# Changing a minibinder against the RNA-binding protein Jag

The target was the RNA-binding protein Jag from Granulicella, possibly just one domain of it.

Target sequence: MGEETNDLMFHEPEIAEILDNIVAATHLEVAFKVVHHAGSVPELTVEFFGPDSSLLTTRNGELLRAFEHLVSKMIGLEPDQHDLLSFDANQFKLKRDRALRELAREAAEKVKETSRPFTFAPMSSHERRLLHLAFTTMGLRTASTGEGSQRAVVLYPPGSDSSVPLSARNDGRRQ

Starting binder: NREPAILLIIEIFKILADDDDDDEILDNLLDAMDDYIEKFGVGPDLVRLIEFILERVFSKNPKVLRRIRRRFRAARRRR

A model of the two together, with the target as the first chain:
């Protein structure tokens, strides 16, 4: 059960073959290293390096995401398993997460100064989870608004005691 | 040279990300490949990569696999 569901290491030779073919056909001057994180999410990380590795992160990581998604489909991962495999180059994902945390700090200061809620732009479930964790650590309350791809985080000012709003949280159900 | 190939890979990914029927997805991919070849004259290495991708993506759909193999037969006759 655990090995079958969480063990991408058996796919490593196939991932390497796929990436070798892509690199050869596109003439990209990149190499890659596969790192296992047994029992974690992601279970496998592919790190690209070399002269053309910066091309993977242009246009907000469009090519990096394309390779990641394509390889996930080619090795037969179901859509809910795609987060088990992660591609990165030049610390692109770390830089993205750091920028989001800085935005969280700025929003926290703004709600303290204005005493008014702040609504973020819609973002992915990963991004929303990162914001929620950051604000919980700061002792601030948040809620979700909207549906699906339009879901966004609302940050509340300190000292604002609204009983947990049932309808504002219903699309998130929990968390 | 490689920028056009990179852009084609990105377009292939966008088409594959659609949640459409497998036959429609393949139709769109073949159209994108044909349009690219007409515009840029892509070499056989890129065509082989596209075939390699499609065979793996549709490995569980025998009807679509037969369409793929038929379409790329000339490229694979020798090996």
């Amino acid at each position: 059960m655990g090995e079958e569901t969480n063990d991408l290491m058996f796919h490593e030779p196939e991932i390497a073959e796929i990436l070798d073919n892509i690199v050869a056909a596109t003439h990209l001057e990149v190499a890659f290293k596969v790192v296992h994180h047994a029992g974690s999410v992601p279970e496998l990380t592919v790190e690209f390096f070399g002269p053309d590795s910066s091309l993977l992160t242009t246009r907000n990581g469009e090519l990096l995401r394309a390779f990641e998604h394509l390889v996930s489909k080619m090795i037969g991962l179901e859509p809910d398993q795609h987060d088990l495999l992660s591609f990165d180059a030049n610390q692109f994902k770390l830089k993205r997460d750091r920028a989001l945390r800085e935005l969280a700090r700025e929003a926290a200061e703004k709600v303290k100064e204005t005493s008014r809620p702040f609504t973020f732009a819609p973002m992915s479930s990963h991004e929303r989870r990162l914001l929620h964790l950051a604000f919980t650590t700061m002792g601030l309350r948040t809620a979700s608004t909207g549906e699906g791809s339009q879901r966004a985080v609302v940050l509340y000012p300190p000292g604002s005691d609204s009983s947990v709003p049932l309808s504002a949280r219903n699309d998130g159900r929990r968390q | 040279n490689r920028e056009p190939a990179i852009l084609l890979i990105i377009e292939i990914f966008k088409i594959l990300a659609d949640d459409d029927d497998d036959d429609e997805i393949l139709d769109n991919l073949l159209d994108a490949m044909d349009d690219y070849i007409e515009k840029f004259g892509v070499g056989p290495d890129l065509v082989r990569l596209i075939e390699f991708i499609l065979e793996r993506v549709f490995s569980k759909n025998p009807k679509v696999l037969r369409r793929i193999r038929r379409r790329f037969r000339a490229a694979r006759r020798r090996r």

All structures and binding effects here came from computational prediction, so they are presumably reasonable guesses, but none was measured.

## 1. F52Y

The binder's Phe52, in helix 3, lay against the target's Glu17, Ile18, Asn21 and Met74. The predicted affinity of the F52Y variant came out about even with the baseline (the best design so far, here the starting one), so the change was dropped.

Tyr52 lost Glu17 but kept the other partners, while the binder's Arg56 gained packing and a salt bridge with the target's Glu14. The loss and gain may have cancelled.

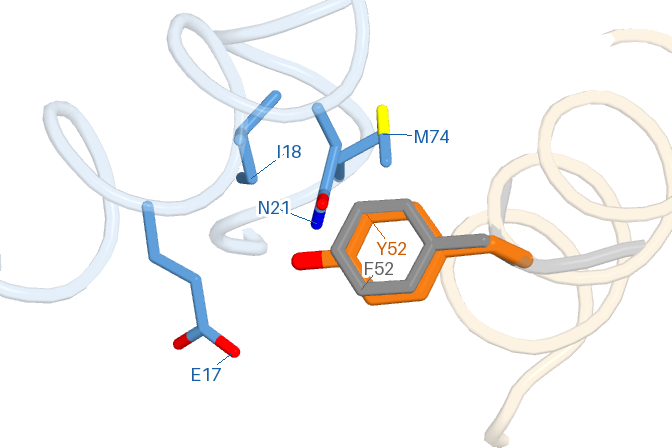
F52Y beside the target's Glu17, Ile18, Asn21 and Met74, with the old side chain gray, the new one orange and target residues blue. These views use one predicted model apiece and draw its polar contacts as dashes; some don't hold up in repeat predictions, and the text doesn't count them.

## 2. I6L

Ile6, in the binder's helix 1, touched the target's Leu28 and Leu63. Given I6L, the model expected improved binding, and this became the baseline.

Leu6 kept both leucines and also reached the target's Thr26. Leucine branches farther from the backbone than isoleucine, which probably suited this hydrophobic patch. The gain came even though the binder's Leu16 lost a backbone hydrogen bond to the target's Lys73.

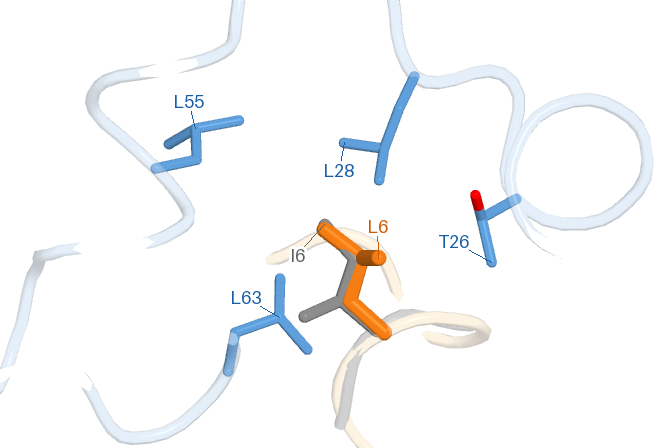
I6L with the target's Thr26, Leu28, Leu55 and Leu63.

## 3. K14Y

The binder's Lys14, in helix 1, formed a salt bridge with the target's Glu62. With K14Y in place, the target was predicted to be engaged about as well as by the baseline, and lysine stayed.

Tyr14 hydrogen-bonded to the same glutamate. A neutral donor could apparently stand in for the positive charge.

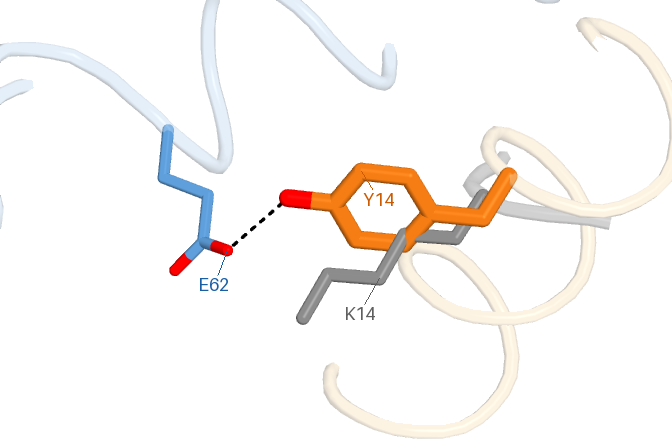
K14Y next to the target's Glu62.

## 4. R56K

Arg56, in the binder's helix 3, rested against the target's Met74. Modelled engagement by the R56K variant was essentially unchanged, so it was not adopted.

Lys56 held on to Met74 and added a salt bridge to the target's Glu14. Exposed ion pairs often contribute little because water competes for both charges, which may have applied here.

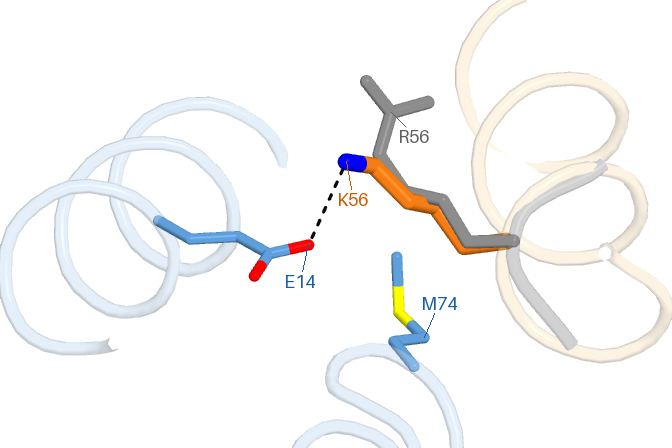
R56K with the target's Glu14 and Met74.

## 5. L49V/F52Q/V57E

All three positions lay in the binder's helix 3. Leu49 touched the target's Asn21, Ile22 and Ala25, Phe52 covered Glu17, Ile18, Asn21 and Met74, and Val57 only grazed Lys73 and Met74. The variant's predicted affinity fell far behind the baseline, and it was discarded.

Val49 kept the same partners, Gln52 hydrogen-bonded to Asn21, and Glu57 formed a salt bridge with Lys73. The binder's Leu46 also met Ala25. However, the ring's packing at position 52 was gone. New polar contacts probably could not replace that buried surface, though no single change could be blamed.

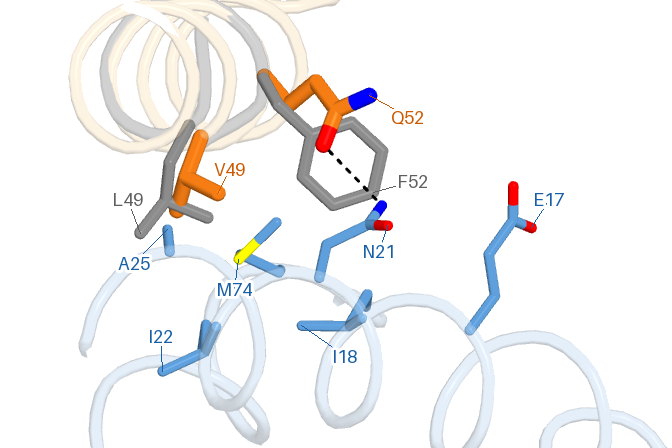
L49V and F52Q with the target's Glu17, Ile18, Asn21, Ile22, Ala25 and Met74.

## 6. F13L

The binder's Phe13, in helix 1, sat against the target's Ala66 and His69. For F13L, the model expected diminished binding, so phenylalanine stayed.

Leu13 touched the same residues, but the binder's Lys14 lost its salt bridge to the target's Glu62. A flat ring likely covered the small alanine and the histidine more fully than leucine could.

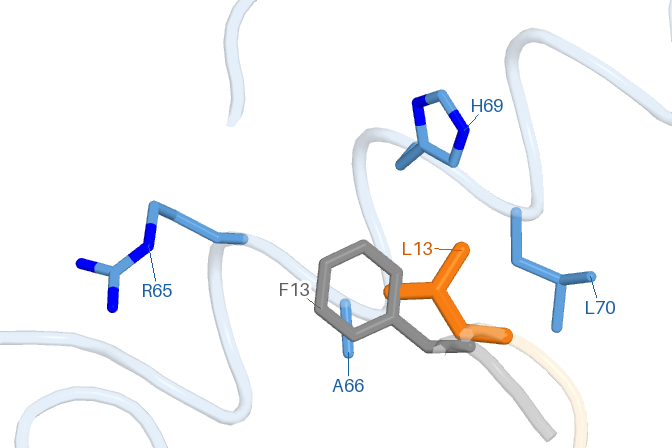
F13L with the target's Arg65, Ala66, His69 and Leu70.

## 7. L6F/E24I/V57I

The binder's Leu6 contacted the target's Thr26, Leu28 and Leu63. Glu24, in binder helix 2, had no lasting contact, and Val57 brushed the target's Lys73 and Met74. With these changes, the target was predicted to be engaged less well than by the baseline, and none was kept.

Phe6 traded Thr26 for the target's Leu55, Ile57 settled against Met74, and Ile24 stayed clear of the interface. The ring may have fitted less well than leucine, but the other changes could also have contributed.

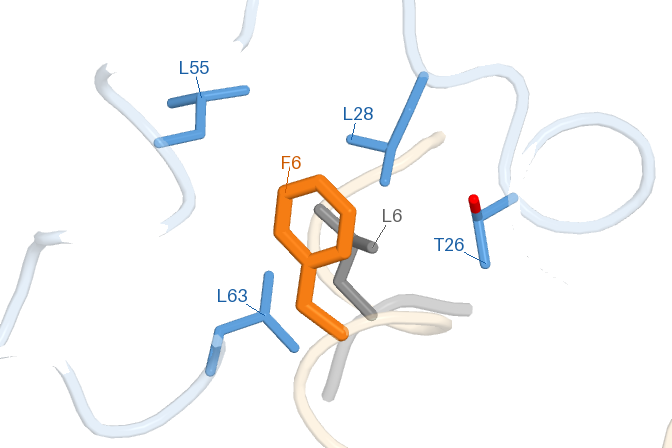
L6F with the target's Thr26, Leu28, Leu55 and Leu63.

## 8. F13L/L16Q/D19N

The binder's Phe13 lay on the target's Ala66 and His69, while Leu16, in the same helix, skimmed His69, Leu70 and Lys73. Asp19, in a binder loop, had no regular partner. Modelled engagement waned sharply, and the baseline stood.

Leu13 kept its partners, Gln16 only grazed Leu70 and Lys73, and Asn19 remained unengaged. The drop exceeded that for F13L alone, suggesting a further cost from L16Q, D19N or both, which the contacts did not clearly explain.

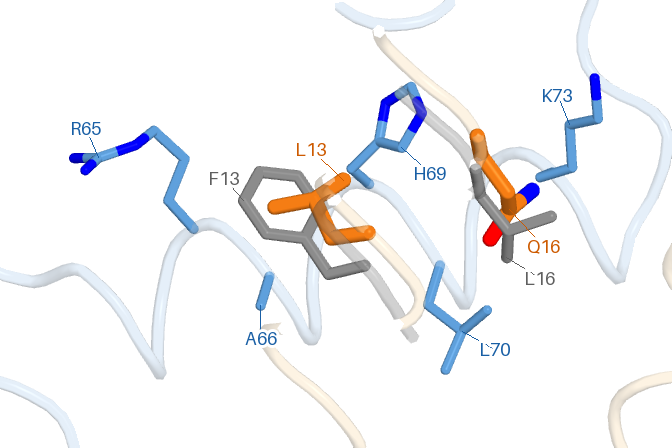
F13L and L16Q with the target's Arg65, Ala66, His69, Leu70 and Lys73.

## 9. I10Q

Ile10, in the binder's helix 1, leaned on the target's Glu62 and Leu63. The predicted affinity of I10Q came out behind the baseline, so isoleucine stayed.

Gln10 retained only Leu63. The binder's Lys14 lost its bridge to Glu62, although Arg2 picked up the target's Leu28. A polar amide was probably a poor cover for this partly hydrophobic spot.

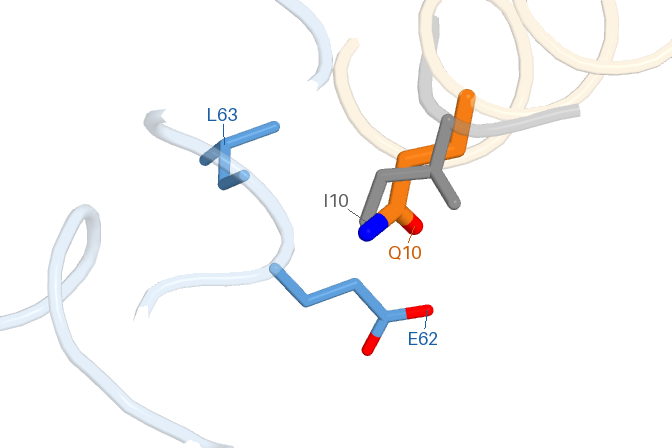
I10Q with the target's Glu62 and Leu63.

## 10. I10K/F52I/R56I

The binder's Ile10 touched the target's Glu62 and Leu63, Phe52 touched Glu17, Ile18, Asn21 and Met74, and Arg56 shared Met74. Given all three changes, the model expected greatly diminished binding, and the variant was set aside.

The binder could not be placed reliably, so no new contacts could be read. Disturbing both contact helices at once may have been too much.

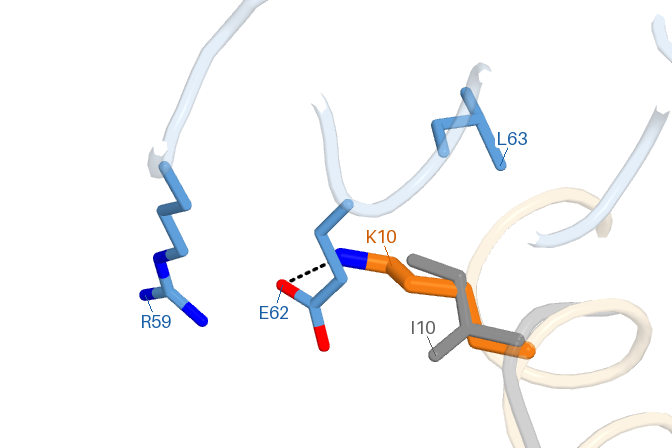
I10K near the target's Arg59, Glu62 and Leu63.

## 11. F52Y

This change returned on the baseline carrying Leu6, where the binder's Phe52 still met the target's Glu17, Ile18, Asn21 and Met74. With F52Y in place, predicted engagement was worse, and phenylalanine stayed.

Tyr52 kept only Ile18 and Met74. Unlike in variant 1, it lost Asn21 too, and the binder's Arg56 gained nothing in return. The hydroxyl therefore seemed tolerable at best, depending on the surrounding design.

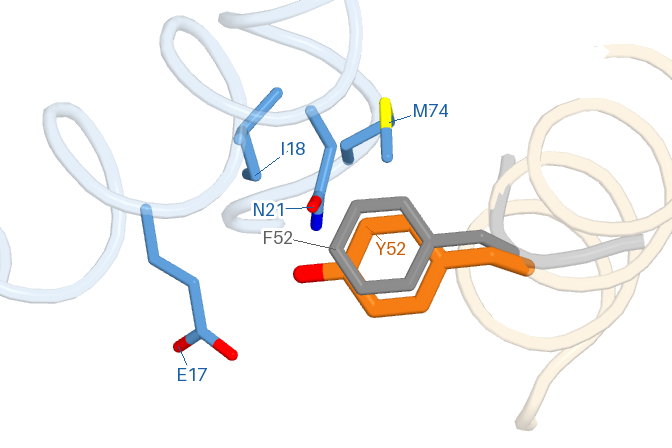
F52Y with the target's Glu17, Ile18, Asn21 and Met74.

## 12. L49I

The binder's Leu49 nestled against the target's Asn21, Ile22 and Ala25. Modelled engagement by the L49I variant weakened, and it was dropped.

Ile49 kept all three partners, but contacts along binder helix 1 shifted. Phe13 gained the target's Leu63, Phe67 and Leu70, while Leu6 lost Thr26, Ile9 lost Phe67 and Ile10 lost Glu62. Branching nearer the backbone may have nudged the whole binder into a less favorable seat.

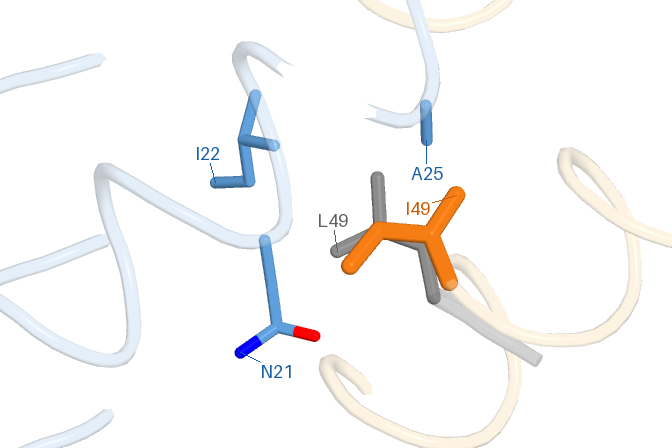
L49I with the target's Asn21, Ile22 and Ala25.

## 13. L49M

The binder's Leu49, beside the target's Asn21, Ile22 and Ala25, was next changed to methionine. Predicted affinity came out behind the baseline, so leucine remained.

Met49 touched Ile22 and Ala25 but lost Asn21. Together with L49I, this suggested that the site needed leucine's shape as well as its hydrophobicity.

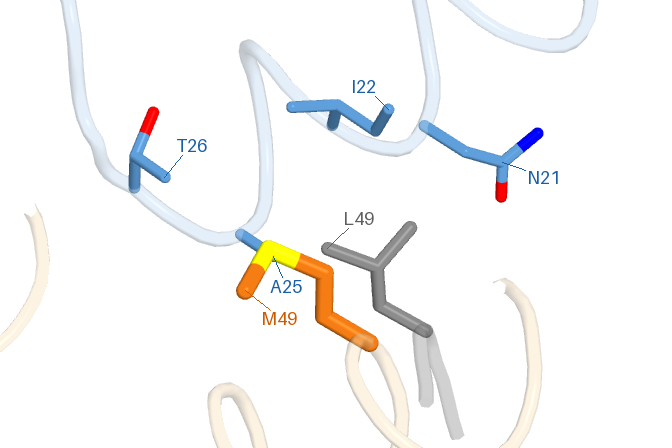
L49M with the target's Asn21, Ile22, Ala25 and Thr26.

## 14. F13Y/K14Y/A17M

Along binder helix 1, Phe13 touched the target's Ala66 and His69, Lys14 paired with Glu62, and Ala17 hardly reached His69. Given these changes, the model expected improved binding, and all three entered the baseline.

Tyr13 added the target's Arg65 to its partners, Tyr14 both hydrogen-bonded to Glu62 and lay against it, and Met17 made firm contact with His69. The larger side chains plausibly covered more of this helical surface. K14Y alone had been neutral, so the gain probably needed at least one other change, but the credit could not be divided.

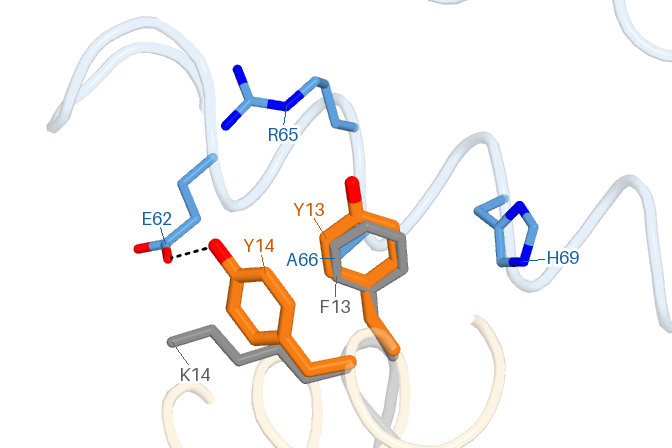
F13Y and K14Y with the target's Glu62, Arg65, Ala66 and His69.

## 15. R56K

On the new baseline, the binder's Arg56 still touched the target's Met74. With R56K in place, the target was predicted to be engaged about equally well, so arginine stayed.

Lys56 again kept Met74 and bridged to the target's Glu14. Either long, basic side chain seemed adequate.

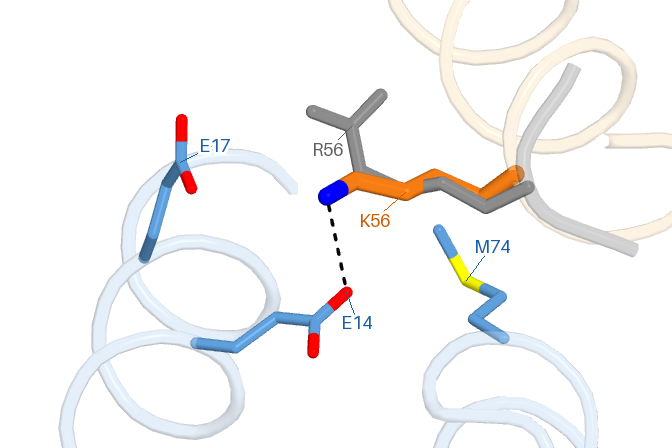
R56K with the target's Glu14, Glu17 and Met74.

## 16. I9L

Ile9, in the binder's helix 1, contacted the target's Phe67. Modelled engagement by the I9L variant held roughly steady, and the baseline was retained.

Leu9 reached the target's Leu70 as well as Phe67, without a clear benefit. This hydrophobic site apparently accepted either isomer.

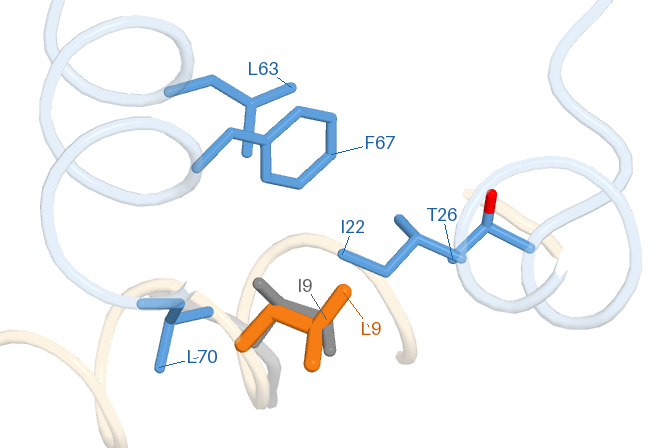
I9L with the target's Ile22, Thr26, Leu63, Phe67 and Leu70.

## 17. R2Y/I9A/D45E

In binder helix 1, Arg2 touched the target's Leu28 and formed a salt bridge with Asp52, while Ile9 met Phe67. Asp45, in binder helix 3, grazed the target's Ala25. Predicted affinity came out far behind the baseline, and the changes were discarded.

Tyr2 hydrogen-bonded to the target's Thr58 instead, Ala9 only brushed Ala66 and Phe67, and Glu45 had no lasting contact. Losing an ion pair and hydrophobic bulk together likely unseated the binder, though their shares were unknown.

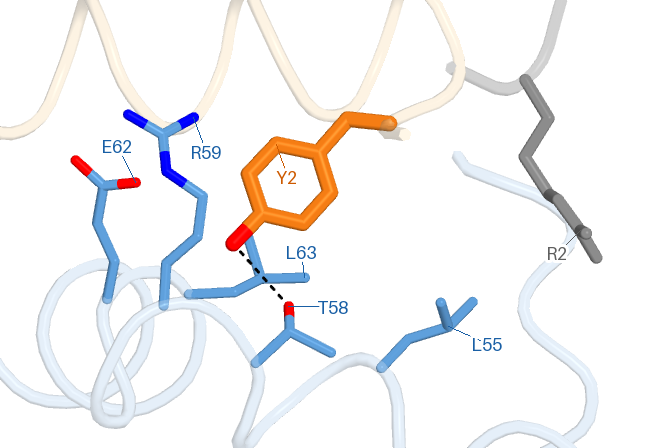
R2Y near the target's Leu55, Thr58, Arg59, Glu62 and Leu63, with the old binder laid onto the new pose.

## 18. R73A

Arg73, in the binder's helix 4, had no consistent contact with the target. Given R73A, the model expected essentially unaltered binding, and the change was not kept.

Ala73 was also away from the interface, which probably explained the indifference.

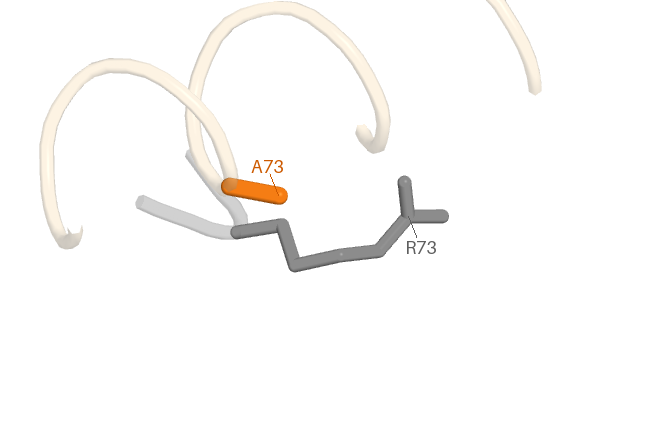
R73A, with no target residue close enough to be drawn.

## What the predictions favored

The best design was variant 14, carrying I6L/F13Y/K14Y/A17M relative to the start. It was predicted to bind far better than the starting binder, with a confidently modelled interface.

Final binder: NREPALLLIIEIYYILMDDDDDDEILDNLLDAMDDYIEKFGVGPDLVRLIEFILERVFSKNPKVLRRIRRRFRAARRRR

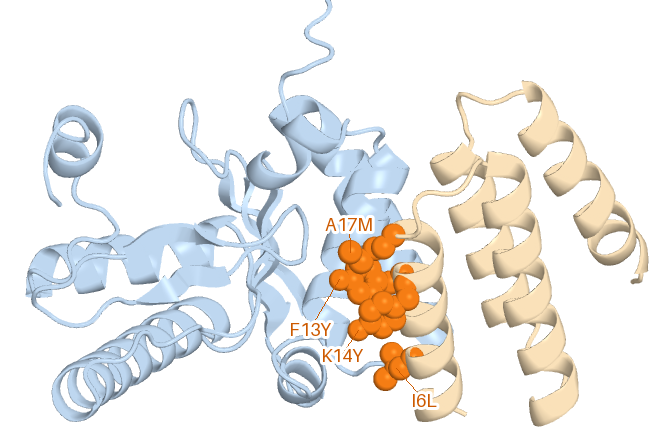
The final complex, with the target pale blue, the binder pale orange and side chains that differ from the start as orange spheres.

On binder helix 1, the predictions favored leucine at 6 against the target's Thr26, Leu28 and Leu63, isoleucine or leucine at 9 against Phe67, and isoleucine over glutamine at 10 against Glu62 and Leu63. They preferred an aromatic ring at 13 over Ala66 and His69, and a charged or neutral donor at 14 for Glu62. Tyr13, Tyr14 and Met17 did best as a set. The binder's Arg2 paired with the target's Asp52, but was never changed alone.

On binder helix 3, they favored leucine at 49 against the target's Asn21, Ile22 and Ala25, and phenylalanine at 52 over Glu17, Ile18, Asn21 and Met74. Arginine or lysine served at 56 beside Met74. The binder's Ile53, never varied, covered the target's Leu70 and Met74, while Val57 met Lys73.

The predictions argued against shrinking the aromatic rings, replacing Leu49 even with a similar residue, or putting polar groups in place of hydrophobic packing. An added salt bridge alone brought no predicted gain.